# Nanobody mutations against a bacterial transcriptional regulator

Target, a bacterial transcriptional regulator or one domain of it: MDAVLIAKERTSLSEDAFYEIVVWQVPSPVPGSGHRFKYRLALVVRGECVLRYDNERGKGDHRHIGEREEPFAFTTLEALLTAFERDMERMLA

Starting nanobody, numbered sequentially along the chain: QVQLQESGGGLVQAGGSLRLSCAASGRIFDDNISGWYRQAPGKERELVATILRPGLIVYADSVRGRFTIARDNAKNTVYLQMNSLNPEDTAVYYCNALPWPEGYGDPEIYWGQGTQVTVSS

All structures and binding effects here are model predictions, and experiments might show otherwise.

## Trial 1

Q: What does N96D + D106Y in the nanobody's CDR3 do?

A: The variant is predicted to bind far more weakly than the start, which remains the running best. N96 has no steady contact, whereas D106 forms a salt bridge with target R36 that tyrosine cannot replace. No reliable pose emerges, so the cause is uncertain.

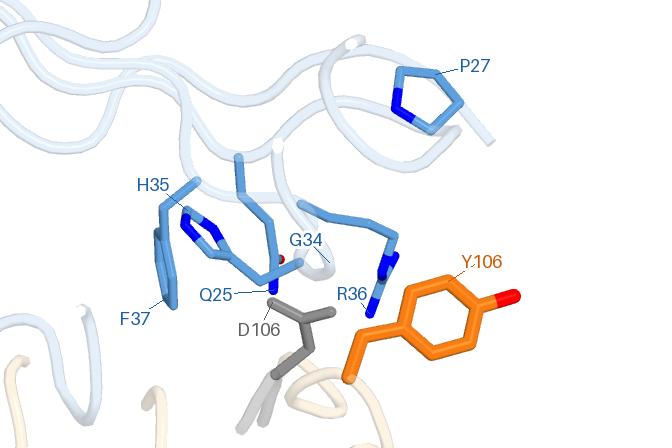
D106Y, laid onto the earlier design's pose, near target H35, R36 and F37, with the old side chain gray, the new one orange and target residues blue. Dashes in these pictures mark polar contacts in a single prediction; the description keeps to bonds found in a majority of the models.

## Trial 2

Q: How does N32S + P107G, in CDR1 and CDR3, fare?

A: This pair is expected to enhance affinity and becomes the running best. Neither residue at 32 holds a steady contact. G107 keeps proline's backbone hydrogen bond to target Q25 but gives up packing on target F37. The contacts do not explain the gain.

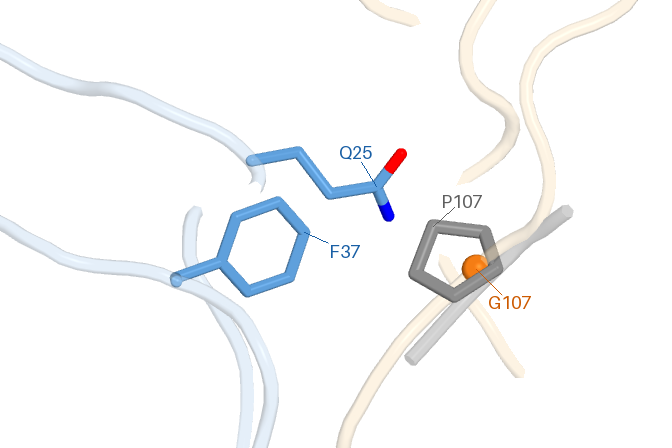
P107G beside target Q25 and F37.

## Trial 3

Q: What follows from R53Y + V58I in CDR2?

A: Predicted binding is much weaker, so both are dropped. Tyrosine rests against the target helix at E78 and L81, without arginine's hydrogen bond to T82 or salt bridge to E85. Those losses may matter, since I58 meets target A7 and E9 just as valine does.

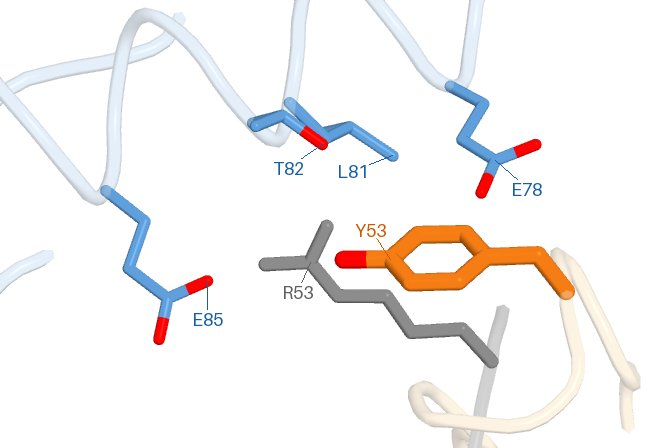
R53Y with target E78, L81, T82 and E85.

## Trial 4

Q: What about V58A alone?

A: The variant is predicted to bind more tightly and takes over as the running best. Alanine still touches target A7 and E9. Binder L56 gains packing on target Y19 and I21, and binder Y59 a backbone hydrogen bond to E9. The smaller side chain may let CDR2 settle closer.

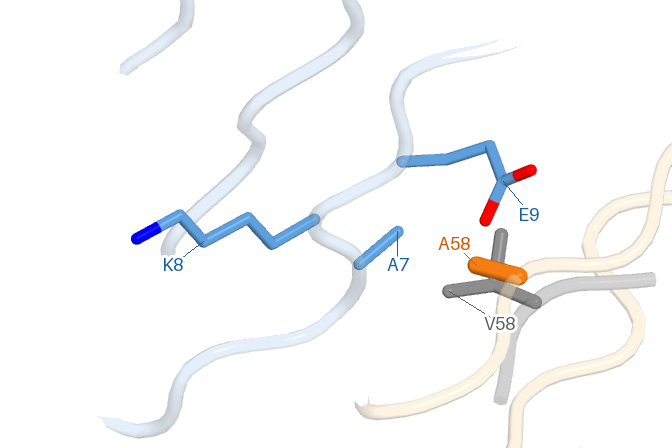
V58A beside target A7, K8 and E9.

## Trial 5

Q: How does L56F + I109R, in CDR2 and CDR3, compare?

A: It is expected to reduce affinity sharply and is discarded. F56 extends leucine's contacts to target L81 and E85. R109 still lies against target V4 and Q25, but puts a charge beside the nonpolar valine, while nearby CDR3 hydrogen bonds rearrange. Either mutation could be responsible.

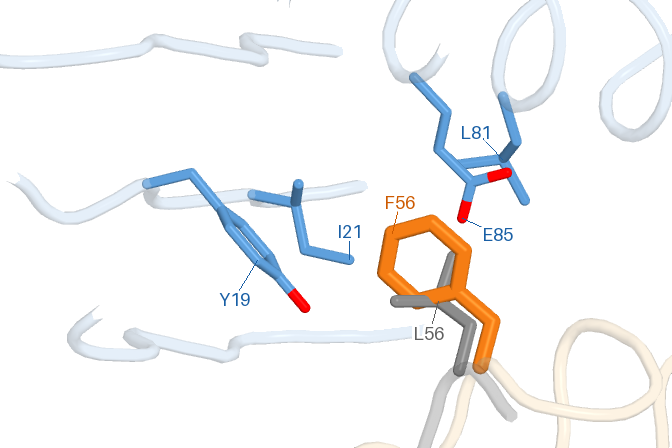
L56F among target Y19, I21, L81 and E85.

## Trial 6

Q: What happens with R53H + G107R?

A: Much weaker binding is predicted, and the running best stands. Histidine retains target L81, but trades the E85 salt bridge for a hydrogen bond and loses the bonds to E78 and T82. R107 keeps glycine's backbone bond to target Q25 but not to R36, whose positive charge may repel it.

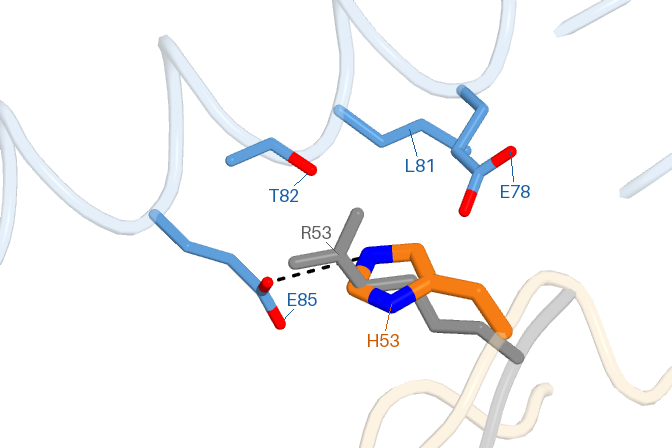
R53H with target E78, L81, T82 and E85.

## Trial 7

Q: What is the effect of W100P + E108L in CDR3?

A: Predicted affinity is essentially unchanged, and the pair is not adopted. Tryptophan's packing on target L77 and E78 disappears, as does glutamate's salt bridge to target R36. Neither replacement makes a steady contact, suggesting that these interactions are dispensable.

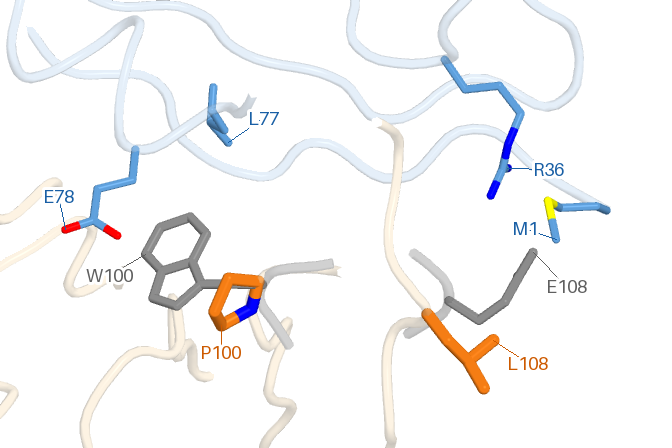
W100P + E108L with target M1, R36, L77 and E78.

## Trial 8

Q: And E108D + I109N?

A: This variant is predicted to bind far more weakly and is set aside. D108 preserves the salt bridge to target R36. N109 hydrogen-bonds to target Q25 but gives up isoleucine's packing there and on V4. Losing that nonpolar cover is a plausible cause.

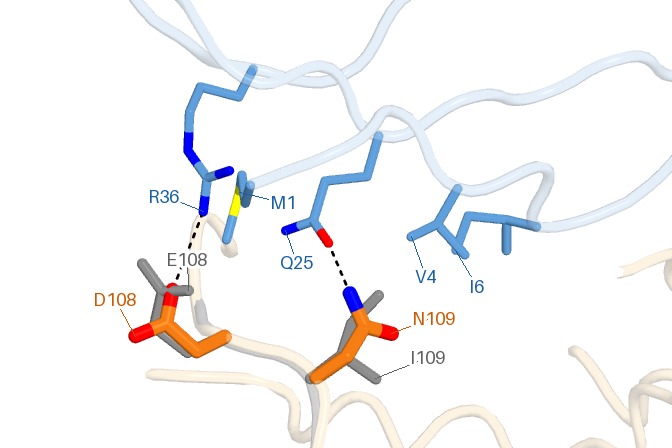
E108D + I109N with target M1, V4, I6, Q25 and R36.

## Trial 9

Q: What does I33A + R53Y + L98I + D106S do across the three CDRs?

A: The set is expected to reduce affinity greatly, so none is kept. A33 loses target I6 and L77, Y53 touches only E78, and S106 merely grazes R36, without the salt bridge. I98 adds target I6 to its F37 contact. With so many losses, no single one can be blamed.

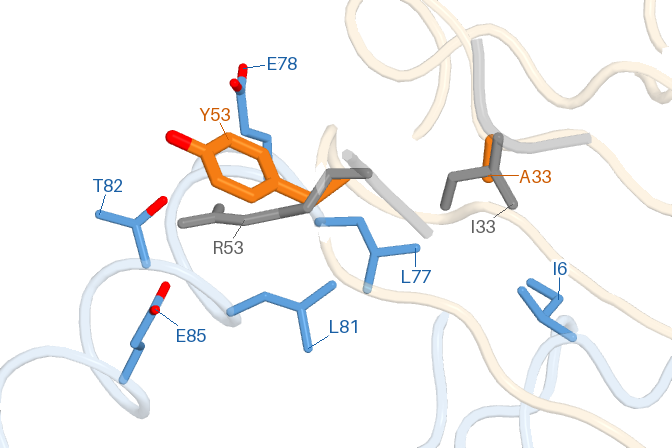
I33A + R53Y with target I6, L77, E78, L81, T82 and E85.

## Trial 10

Q: How does R53T + I109M fare?

A: Binding is predicted to stay about level, leaving the running best in place. Threonine touches target L81 and hydrogen-bonds to E85, so arginine's salt bridge seems replaceable. Histidine makes the same contacts in trial 6, so these alone cannot explain the different outcomes. M109 maintains nonpolar packing on target V4 and trades Q25 for I6.

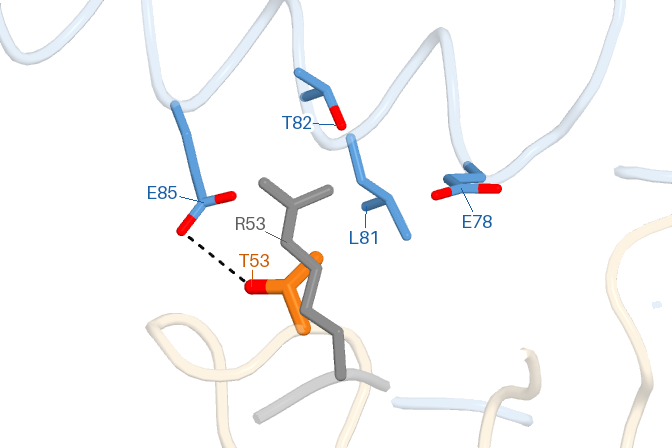
R53T with target E78, L81, T82 and E85.

## Trial 11

Q: What comes of I57L + W100P?

A: Tighter binding is predicted, making this the running best. Position 57 only brushes target E9 either way, and proline again surrenders target L77 and E78. Binder T50 gains packing on target A7, but other contacts vanish, leaving the improvement unexplained.

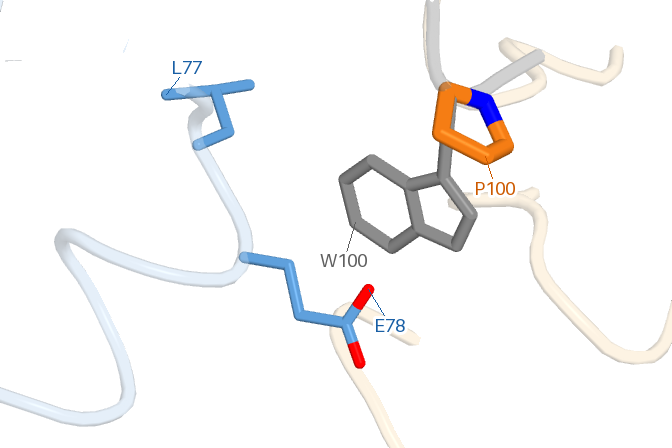
W100P near target L77 and E78.

## Trial 12

Q: What about L52M + R53T + G55N in CDR2 + P101K in CDR3?

A: Together they are expected to enhance affinity, and all four carry forward. M52 keeps leucine's contacts with target A7, I21 and L81. T53 replaces the E85 salt bridge with a hydrogen bond, while N55 and K101 only skim the target. Binder I33, T53 and L56 all gain packing on L81, so fuller burial of this leucine may help.

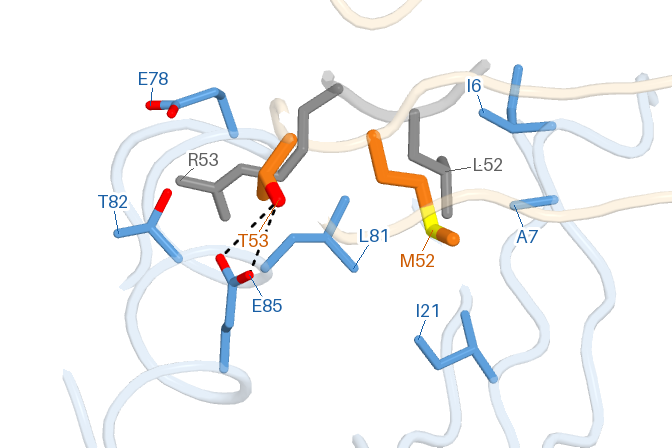
L52M + R53T with target I6, A7, I21, E78, L81, T82 and E85.

## Trial 13

Q: How does T53Y + K101Y compare?

A: It is predicted to bind much more weakly and is dropped. T53 holds target L81 and E85, while K101 hardly reaches T76. The variant has no dependable pose, though it continues the poor showing of designs with tyrosine at 53.

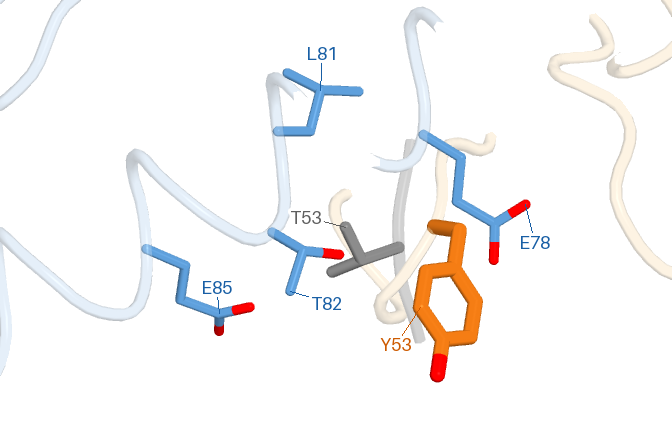
T53Y with target E78, L81, T82 and E85.

## Trial 14

Q: What follows from T50F + T53H + G105V + G107V?

A: A large drop in affinity is expected, so the running best holds. F50 lacks threonine's hydroxyl and loses the bond to the target's I6 backbone. H53 leaves target L81 and E85. V105 packs more firmly than glycine on target H35, F74 and T75, and V107 keeps the Q25 bond. The CDR2 losses may outweigh that extra packing.

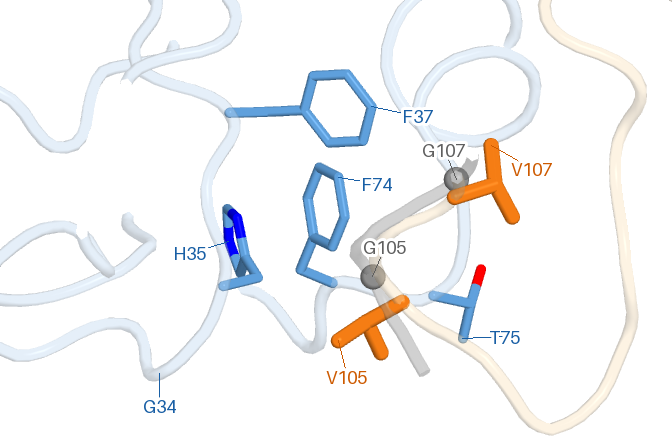
G105V + G107V with target G34, H35, F37, F74 and T75.

## Trial 15

Q: What is the effect of D106N + G107N?

A: Predicted binding barely shifts, and the pair is not retained. N106 swaps the salt bridge with target R36 for a hydrogen bond, while N107 keeps the Q25 bond and adds packing on target F37. A charge at 106 appears optional in this combination.

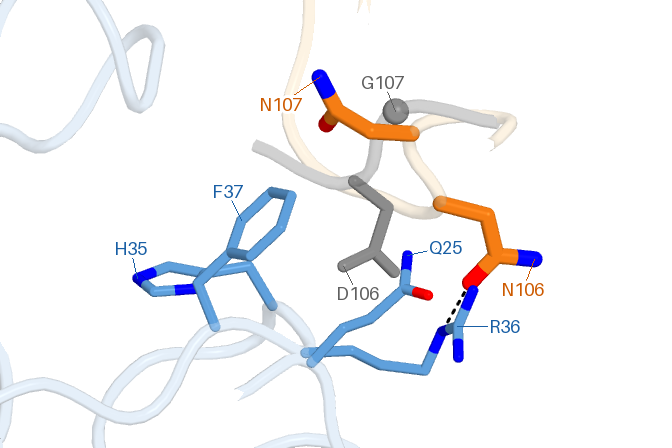
D106N + G107N with target Q25, H35, R36 and F37.

## Trial 16

Q: What does M52V + G107Y do?

A: It is expected to reduce affinity and is not kept. The shorter V52 loses target A7, and binder L56 loses I21 and L81. Y107 adds contacts with target F37 and L77, but binder D106 loses its bond to the R36 backbone. Looser CDR2 packing or a disturbed CDR3 could account for this.

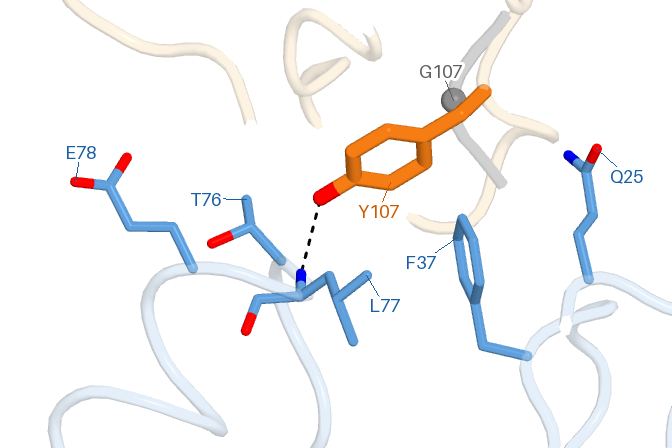
G107Y with target Q25, F37, T76, L77 and E78.

## What the predictions favor

The overall best comes from trial 12 and is predicted to bind far more tightly than the start, with a confidently modelled interface. It carries N32S + L52M + R53T + G55N + I57L + V58A + W100P + P101K + P107G.

Final sequence: QVQLQESGGGLVQAGGSLRLSCAASGRIFDDSISGWYRQAPGKERELVATIMTPNLLAYADSVRGRFTIARDNAKNTVYLQMNSLNPEDTAVYYCNALPPKEGYGDGEIYWGQGTQVTVSS

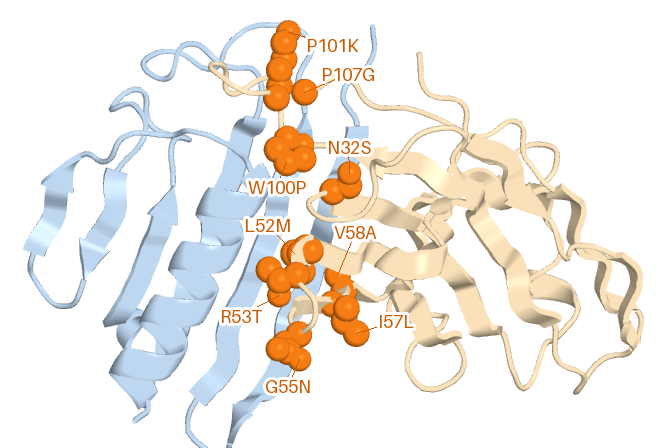
The final complex, with the target pale blue, the binder pale orange and side chains that differ from the start as orange spheres.

The predictions favor nonpolar side chains at binder 33, 52 and 56, covering target A7, Y19, I21, L77 and L81. Threonine or arginine at 53 suits target E85. Alanine at 58, the only mutation tested alone, seems to help CDR2 meet the target strand, where binder Y37, T50 and Y59 make hydrogen bonds and R64 pairs with target E9.

In CDR3, the models favor aspartate or asparagine at 106 for target R36, glycine or asparagine at 107 beside Q25, and isoleucine or methionine at 109 over V4. Binder L98 covers target F37, while position 100 needs no large ring.

The choices to avoid, all judged from combined mutations, are tyrosine or histidine at 53, polar or charged residues at 109, arginine, valine or tyrosine at 107, and replacements that forfeit the hydrogen bonds of binder 50 or 106.